# Antibody Fv design against an HPF/RaiA family ribosome-associated protein

The target, an HPF/RaiA family ribosome-associated protein from a Deltaproteobacteria bacterium: MVTSGKRDGVVVDAPRNASPRQQEELGAFARHCIHRIEKELGTHDRWAIRISTTASGYTSYVEVHHLGVMLEMSGTGADGELATLDAMVRVEQLLRERRG

The starting Fv, numbered sequentially along each chain: VH: EVQLQESGPSLVKPSQTLSLTCSVTGDSITSNYWSWIRKFPGNKLEYMGYILHSGSTNYHPSLKSRISITRDTSKNQYYLQLNSVTTEDTATYYCARGSSSYWGQGTSVTVSS VL: DIVLTQSPATLSVTPGDSVSLSCRASQSVGLALHWYQQKSHESPRLLIKYVDFRLSGIPSRFSGSGSGTDFTLSINSVETEDFGMYFCQQLYSGVPTFGGGTKLEIK

This is the structural model for those sequences.
């Protein structure tokens, strides 16, 4: 059976005002995004995601360590999941560029 | 457990303002964003707009001139006002939290003379 | 304006059949696409977030795929409780607009 990944290298910091349920939902979504990326790119990465509120919505800051290189991107959206999706798409693009 | 409940009139006359309330329990409306969505006869869904945790709003362009979404954080309620209604505004109106699976049960509104 | 076009408008099947429902966007929405089910007299039920993230409690026979402009909801071995309306929703730009829906009905 294939495991969904090595979660001990993943940290997700939810917004300060997030309820416990919202924290779980954001964490599960971020790990889903990471699994999606790692399934295709097959890397041993460490990830840190910090999600915060802004006046116009949310920002998600994503940091990944991949083969000794640290990459970082931010994303925005109306909620934490959309902001994280925006950041993860951008990080995936950077990771693909460095492989090719 | 997050619960949303719509309330307001079931019948509104053309040219009047439709006013609806969404009462929220189990979560604070100062976190996430909060939406109004309607379902027309014929099973078509329209996303009307939302209010952010900050109180800022975003509206469907076709409704922008006549829609207002507001809130009362002390009551944990948010509101829809739709001005100058016509029979084309007859629909079931839902409130919902963001893009999640938390929806109210819906309230049917008929616009008729 | 992003327009989501769902096809077919109606899909008639026998329980046990496997089916695919299509949603096409007028411009790219990346991965910001959700799938809802709505049965008669019920509020919409979110099945799948962001193309392929199936929610807890949703049967594994539901799956999603696609990216950009072309998206598919697949149902393996349709069950009698699956009949109803299915909507896609984009969350990429503007307000989160919906597709026109596909009615899944018993043959």
């Amino acid at each position: 059976m294939v495991t969904s990944g090595k979660r001990d290298g993943v940290v997700v910091d939810a917004p300060r005002n997030a309820s416990p349920r919202q924290q779980e939902e954001l964490g599960a979504f971020a790990r889903h995004c990471i699994h999606r990326i790692e399934k295709e790119l097959g890397t041993h990465d460490r990830w840190a995601i910090r999600i915060s509120t802004t006046a116009s919505g949310y920002t998600s800051y994503v940091e990944v360590h991949h083969l000794g290189v640290m990459l970082e991107m931010s994303g925005t959206g109306a909620d934490g999941e959309l902001a994280t999706l925006d950041a993860m798409v951008r990080v995936e693009q950077l990771l693909r560029e460095r492989r090719g | 457990e997050v619960q949303l409940q719509e309330s307001g009139p079931s019948l509104v006359k053309p040219s009047q303002t439709l006013s609806l309330t969404c009462s929220v329990t189990g979560d604070s409306i100062t976190s996430n964003y909060w939406s109004w969505i309607r379902k027309f006869p014929g099973n078509k869904l329209e996303y009307m707009g939302y209010i952010l945790h900050s109180g800022s709003t975003n509206y469907h362009p076709s409704l922008k001139s006549r829609i207002s979404i507001t809130r009362d954080t002390s009551k944990n309620q948010y509101y829809l006002q739709l001005n100058s209604v016509t029979t084309e505004d007859t629909a079931t109106y839902y409130c919902a939290r963001g893009s999640s699976s938390y929806w109210g049960q819906g309230t049917s509104v008929t616009v008729s003379s | 304006d992003i327009v989501l076009t769902q096809s077919p408008a109606t899909l008639s099947v026998t329980p046990g059949d496997s089916v695919s429902l299509s949603c096409r966007a007028s411009q790219s929405v990346g991965l910001a696409l959700h799938w809802y089910q709505q049965k008669s007299h019920e509020s919409p039920r979110l099945l799948i977030k962001y193309v392929d993230f199936r929610l807890s409690g949703i049967p594994s026979r539901f799956s999603g795929s696609g990216s950009g402009t072309d998206f598919t909801l697949s149902i393996n071995s349709v069950e009698t409780e699956d009949f109803g309306m299915y909507f896609c929703q984009q969350l990429y730009s503007g307000v989160p607009t919906f597709g026109g829906g596909t009615k899944l009905e018993i043959k």

All structures and binding effects here are computational predictions, not experimental measurements.

## 1. VL S93→N

How does VL S93→N change affinity for the target?

Result: It probably leaves it unchanged. Neither serine nor asparagine at this CDR-L3 position makes steady contact with the target, which may explain the tolerance. A few VH contacts shift, with no evident net benefit. The starting design remains the parent, the best design so far, on which each new variant is built.

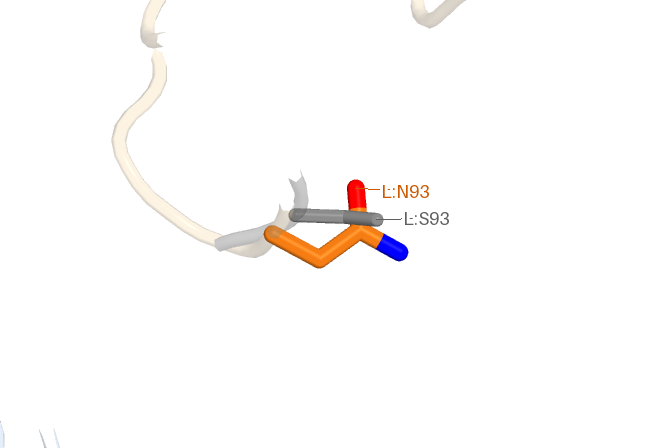
Close-up of VL S93→N, with the old side chain gray and the new one orange; target residues, blue in these views, are too distant to be drawn. Each close-up shows one of several predicted models, with close polar atoms joined by dashes; the discussion ignores those that don't recur across predictions.

## 2. VH L52→I

True or false: the VH L52→I variant binds less tightly than the parent.

Result: False; predicted binding is roughly equal. In CDR-H2, leucine rests against target loop residues S56 and A78, whereas isoleucine keeps only S56. Elsewhere, VH S99 gains a hydrogen bond to target D79. A hydrophobic residue of the same size seems an adequate substitute, but the parent keeps leucine.

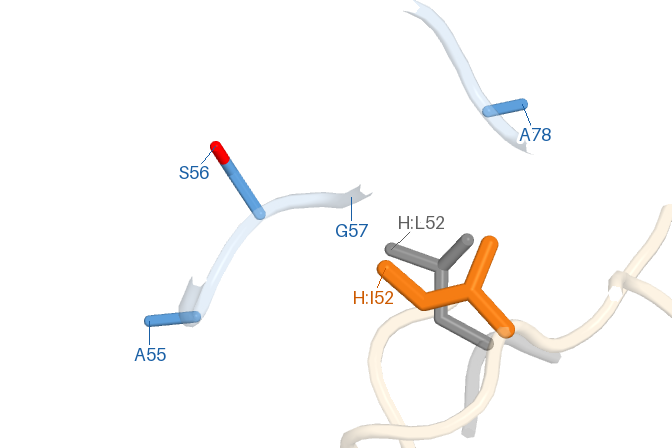
VH L52→I beside target A55, S56, G57 and A78.

## 3. VL L91→M

What happens to binding when the Fv carries VL L91→M?

Result: Binding probably deteriorates. Both side chains reach from CDR-L3 to target L82, on a helix, so the local contact does not explain the drop. In the other chain, VH N32 loses its backbone hydrogen bond to target Y58, while VH S31 gains one to target Q22. The mutation is dropped.

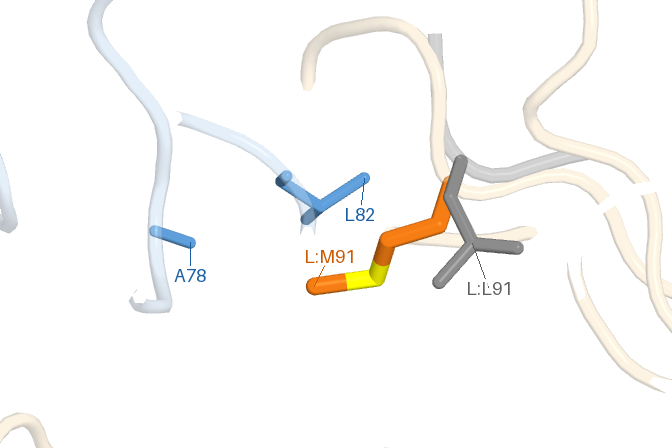
VL L91→M near target A78 and L82.

## 4. VH L52→D + VL D52→Y

Is the VH L52→D + VL D52→Y variant's binding stronger or weaker?

Result: Weaker, by prediction. VL D52, in CDR-L2, forms a hydrogen bond to target H32 and a salt bridge with target R36. Tyrosine lies against the arginine but makes neither bond. In VH, aspartate only grazes target S56 and gives up leucine's contact with target A78. Losing either the charge pair or the hydrophobic contact could be responsible, and neither mutation is kept.

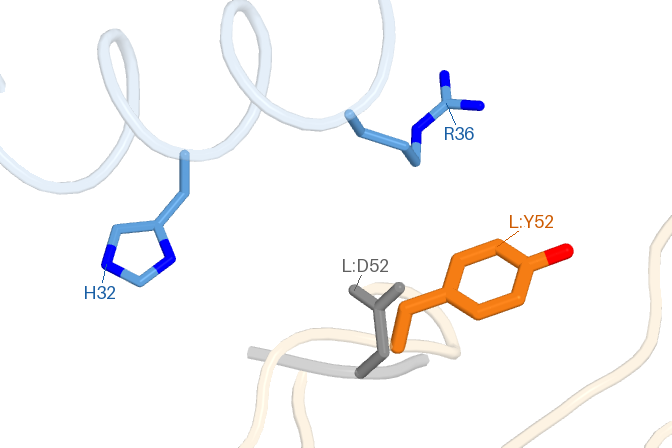
VL D52→Y with target H32 and R36.

## 5. VH L52→M + VL A32→L

How does VH L52→M + VL A32→L change affinity?

Result: It probably lowers it. Methionine only brushes target S56 and A78, where leucine sits snugly, and neighboring VH S54 loses its packing against target A55. In CDR-L1, the new leucine makes fuller contact with target L85 than alanine does. That added hydrophobic contact is evidently not enough, and the extra bulk might itself be a burden. The parent stays.

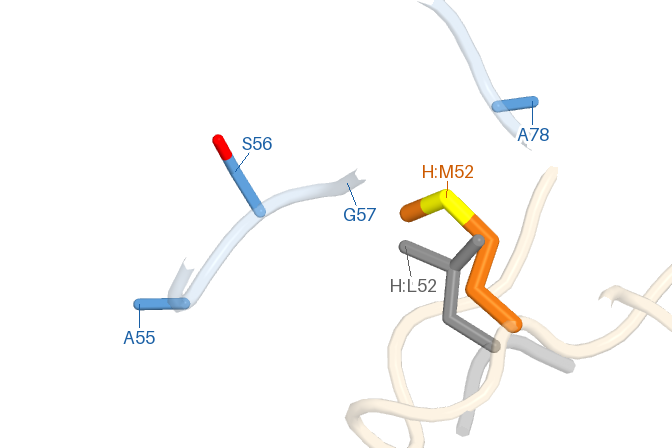
VH L52→M among target A55, S56, G57 and A78.

## 6. VL F53→Y

True or false: the VL F53→Y variant binds less tightly than the parent.

Result: False; the two are expected to bind about equally. This CDR-L2 phenylalanine covers A28, F29 and H32 on a target helix. Tyrosine keeps F29 and H32 but loses A28, and its hydroxyl finds no target partner. The shared aromatic ring appears to do the useful work, and phenylalanine stays.

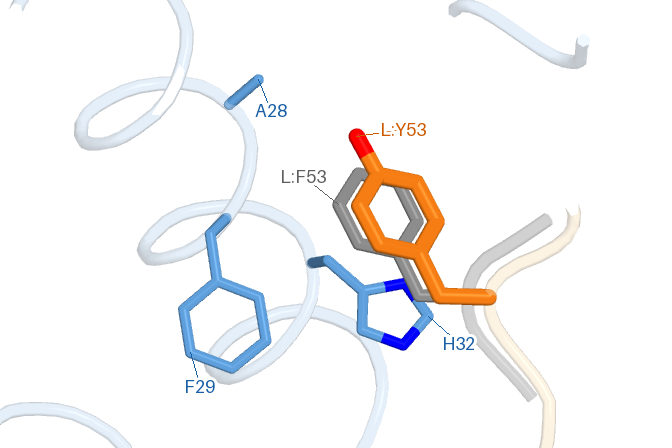
VL F53→Y against target A28, F29 and H32.

## 7. VH H53→L

What happens to binding when the Fv carries VH H53→L?

Result: Binding probably worsens. This CDR-H2 histidine nestles against target T53, G57 and Y58 and hydrogen-bonds to the backbone of target T54. Leucine retains only the Y58 contact. Hydrogen bonds from VH N32 to target Y58 and from VH Y102 to target R21 also disappear. A flat ring with polar nitrogens seems to suit the exposed loop backbone better than a purely hydrophobic group, so histidine is retained.

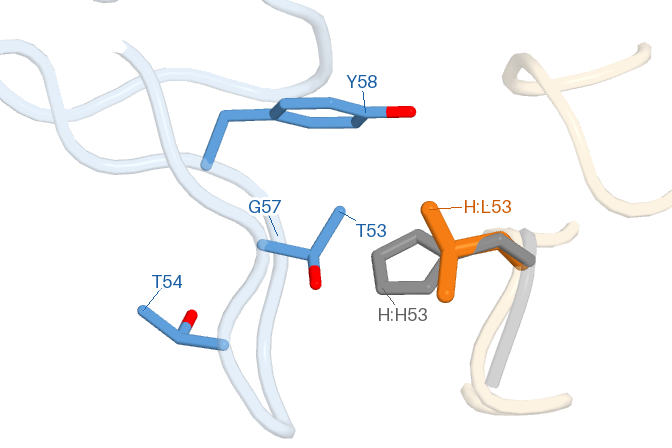
VH H53→L with target T53, T54, G57 and Y58.

## 8. VH S54→L + VL L31→Q

Pick the word for the VH S54→L + VL L31→Q variant's binding: stronger or weaker?

Result: Weaker, in the prediction. VH S54, in CDR-H2, hydrogen-bonds to the backbone of target A55, whereas leucine can only lean on that residue. In CDR-L1, glutamine preserves the contacts with target R36 and L85 but puts a polar amide beside a hydrophobic side chain. The backbone bond from VH N32 to target Y58 is also lost. Either mutation may carry the cost, and both are discarded.

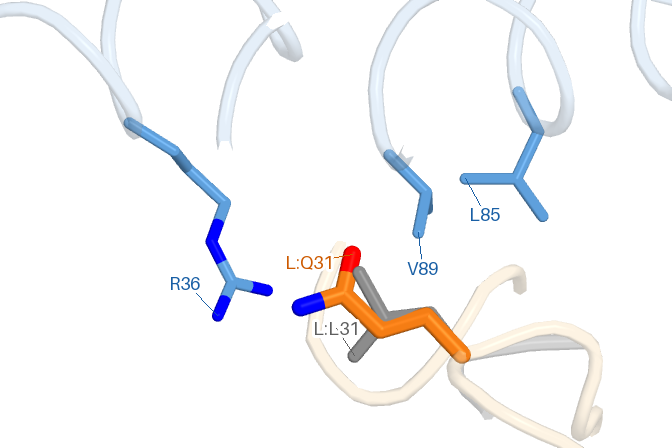
VL L31→Q near target R36, L85 and V89.

## 9. VH L52→Y + VL Y50→E

How does VH L52→Y + VL Y50→E change affinity?

Result: It probably lowers it greatly. VL Y50, in CDR-L2, lies across target F29, E81, L82 and L85 and hydrogen-bonds to E81. Glutamate keeps F29 and L85 and makes a backbone hydrogen bond to target R36, but brings a negative charge close to target E81. Repulsion and reduced hydrophobic cover are plausible causes.

The VH mutation may contribute too. Its tyrosine still contacts target S56 and A78, but adjacent VH H53 loses its hold on target T54 and G57. The parent is unchanged.

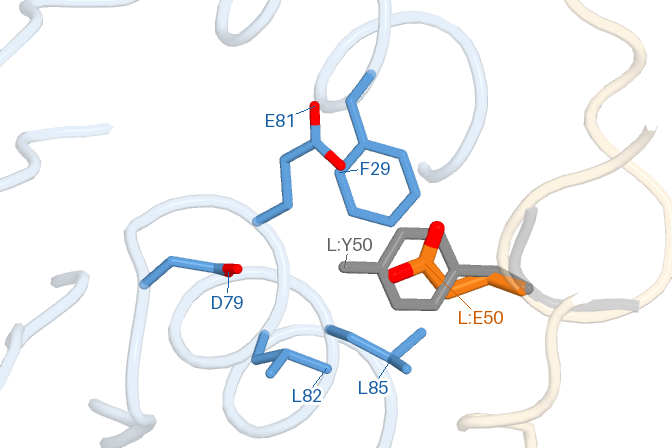
VL Y50→E surrounded by target F29, D79, E81, L82 and L85.

## 10. VH Y33→F + VL Y92→H

True or false: the VH Y33→F + VL Y92→H variant binds less tightly than the parent.

Result: False; it is predicted to bind more tightly. In CDR-H1, phenylalanine keeps tyrosine's contacts with target A78 and D79 and adds L82, perhaps because a ring without a hydroxyl settles more easily against leucine. VH S99, in CDR-H3, now also touches target L82 and holds D79 through both side-chain and backbone hydrogen bonds.

VL position 92, in CDR-L3, has no steady target contact with either residue, but an indirect effect is possible, so the credit belongs to the pair. This variant becomes the parent.

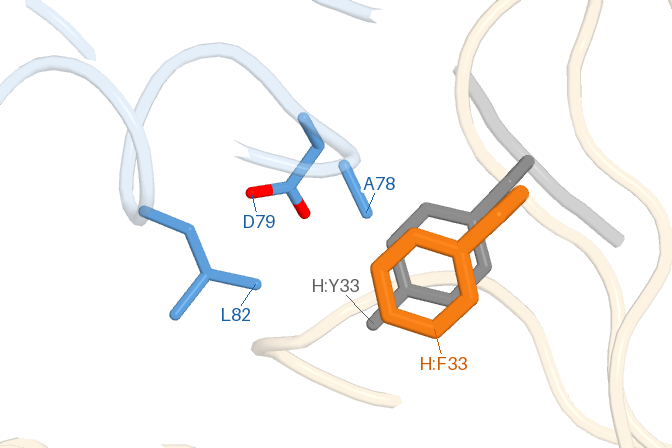
VH Y33→F with target A78, D79 and L82.

## 11. VH S99→L + VL D52→T

What happens to binding when the Fv carries VH S99→L + VL D52→T?

Result: Binding probably deteriorates sharply. Leucine at VH 99 still meets target L82 but loses both hydrogen bonds to target D79. Threonine at VL 52 keeps the bond to target H32 but has no charge to pair with target R36. Further losses include VH F33 against target L82 and the bonds from VH S100 to target E81 and VH Y102 to target E25. The two mutations remove polar anchors in separate places, and their shares of the damage are unknown. Neither is kept.

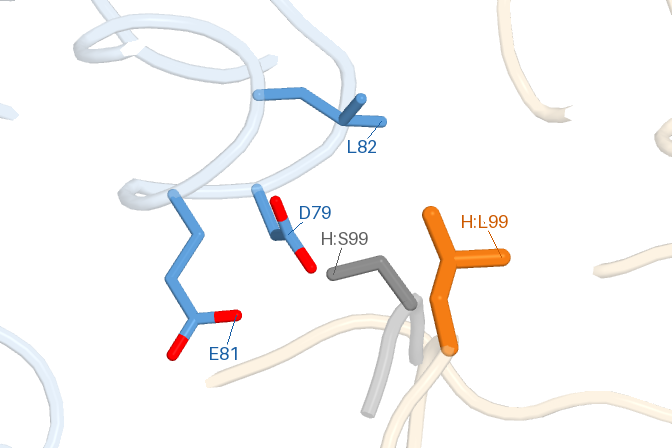
VH S99→L beside target D79, E81 and L82.

## 12. VH S31→T

Is the VH S31→T variant's binding stronger or weaker?

Result: Stronger, as modelled. In the current parent, this CDR-H1 serine only skims target Q22 and Y58. Threonine hydrogen-bonds to Q22, on a target helix, and nearby VH D27 also comes to rest against that glutamine. Serine makes such a bond in the starting design, so threonine's advantage may be that its branched side chain holds the hydroxyl in place more reliably. The mutation is carried forward.

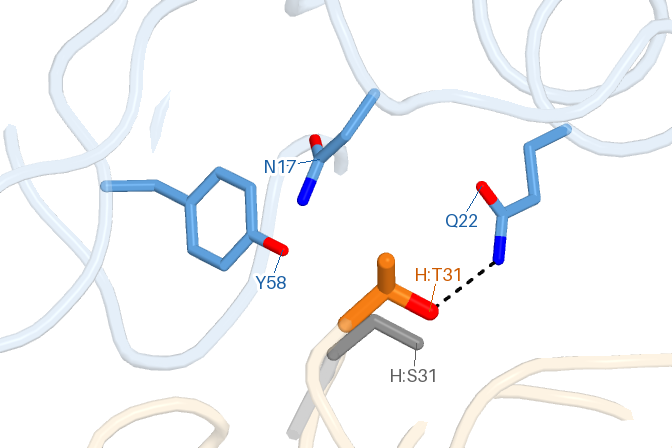
VH S31→T near target N17, Q22 and Y58.

## 13. VH Y50→R + VL Y50→F

How does VH Y50→R + VL Y50→F change affinity?

Result: It probably leaves it about the same. VH position 50, in CDR-H2, hardly reaches target A78 with either side chain. At VL 50, phenylalanine preserves the packing on target F29, E81, L82 and L85, while the hydrogen bond to E81 and a backbone bond to target R36 vanish. Together with variant 9, this suggests that the ring matters more than its hydroxyl, although both variants include a second mutation. The parent keeps both tyrosines.

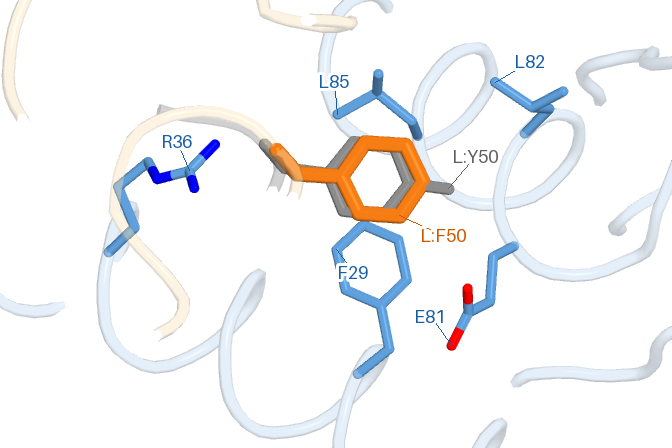
VL Y50→F with target F29, R36, E81, L82 and L85.

## 14. VH N32→M

True or false: the VH N32→M variant binds less tightly than the parent.

Result: False; its computed binding is tighter. This CDR-H1 asparagine contributes a backbone hydrogen bond to target Y58, which does not require its amide side chain. Methionine preserves that bond and adds packing against target Q22 and D79, while VH T31 gains contact with target N17. The long, flexible side chain seems to fill space that asparagine leaves unused. This variant is the new parent.

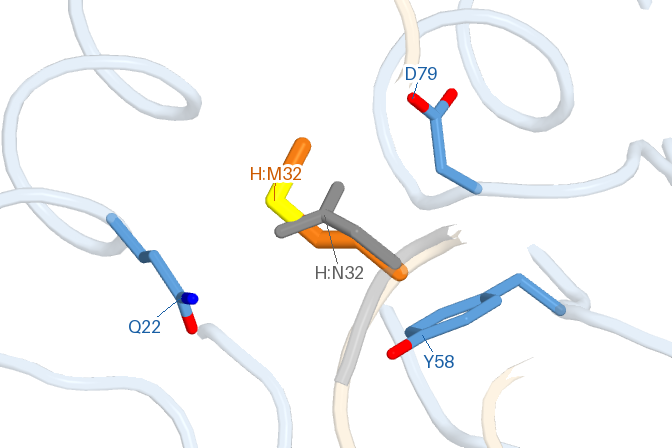
VH N32→M among target Q22, Y58 and D79.

## 15. VL F53→Y

What happens to binding when the current parent carries VL F53→Y?

Result: Binding probably stays level. As in variant 6, tyrosine retains target F29 and H32 and gives up A28. The mutations adopted since then appear not to alter this position's tolerance for either ring. Phenylalanine remains.

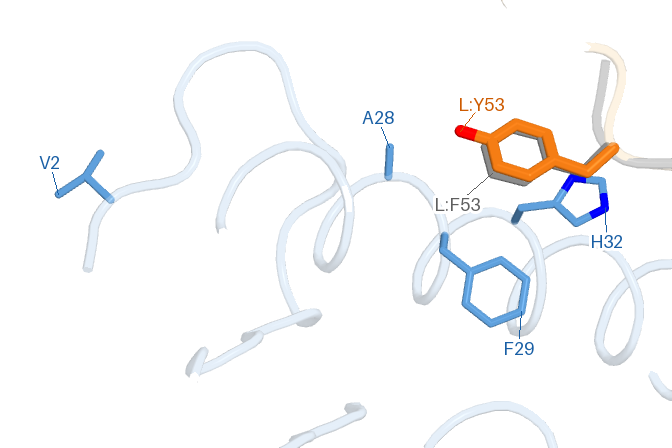
VL F53→Y with target V2, A28, F29 and H32.

## 16. VL F53→Y + VL L55→I

Pick the word for the VL F53→Y + VL L55→I variant's binding: stronger or weaker?

Result: Neither; it is predicted to be about equal. Tyrosine now rests only on target H32, and VL position 55, also in CDR-L2, makes no steady target contact as leucine or isoleucine. Elsewhere, VH D27 gains a salt bridge with target R21, which might offset the reduced packing. The parent stays.

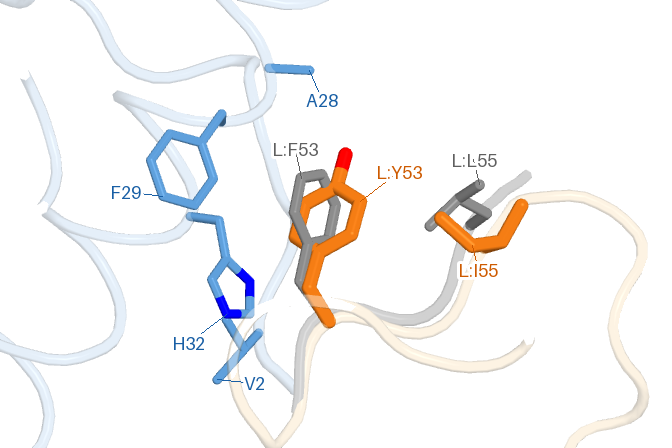
VL F53→Y + VL L55→I near target V2, A28, F29 and H32.

## The best design and what the target wants

Variant 14 is the best overall, carrying VH S31→T + VH N32→M + VH Y33→F + VL Y92→H. It is predicted to bind far better than the starting design, with a confidently modelled interface.

Its sequence: VH: EVQLQESGPSLVKPSQTLSLTCSVTGDSITTMFWSWIRKFPGNKLEYMGYILHSGSTNYHPSLKSRISITRDTSKNQYYLQLNSVTTEDTATYYCARGSSSYWGQGTSVTVSS VL: DIVLTQSPATLSVTPGDSVSLSCRASQSVGLALHWYQQKSHESPRLLIKYVDFRLSGIPSRFSGSGSGTDFTLSINSVETEDFGMYFCQQLHSGVPTFGGGTKLEIK

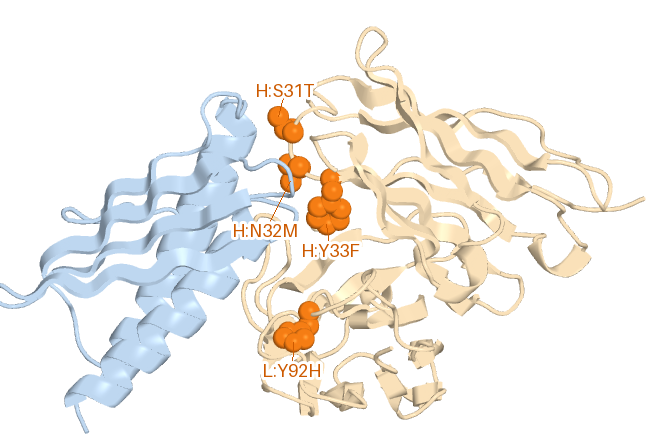
The whole final complex, with the target pale blue, the Fv pale orange and the side chains that differ from the start as orange spheres.

The predictions favor a CDR-H1 that fits closely from target Q22 to L82: threonine at VH 31 for a hydrogen bond, methionine at VH 32 for packing, and phenylalanine at VH 33, the last adopted together with VL H92. Along the target's T54–G57 loop, they favor leucine or isoleucine at VH 52, with VH H53 and VH S54 bonding to the backbone.

On the target's helices, they favor aromatic rings at VL 50 and VL 53, apparently with or without a hydroxyl, and leucines at VL 31 and VL 91. Charged target residues are met by complementary partners: VL D52 with R36, VH S99 with D79, and the unvaried VH R97 and VL K49 with E25 and E81, respectively.

The predictions argue against placing a negative charge beside target E81, removing the charge at VL 52, or replacing the hydrogen-bonding residues at VH 53, 54 and 99 with leucine. Of these warnings, only the one for VH 53 rests on a single mutation; the others are inferred from pairs.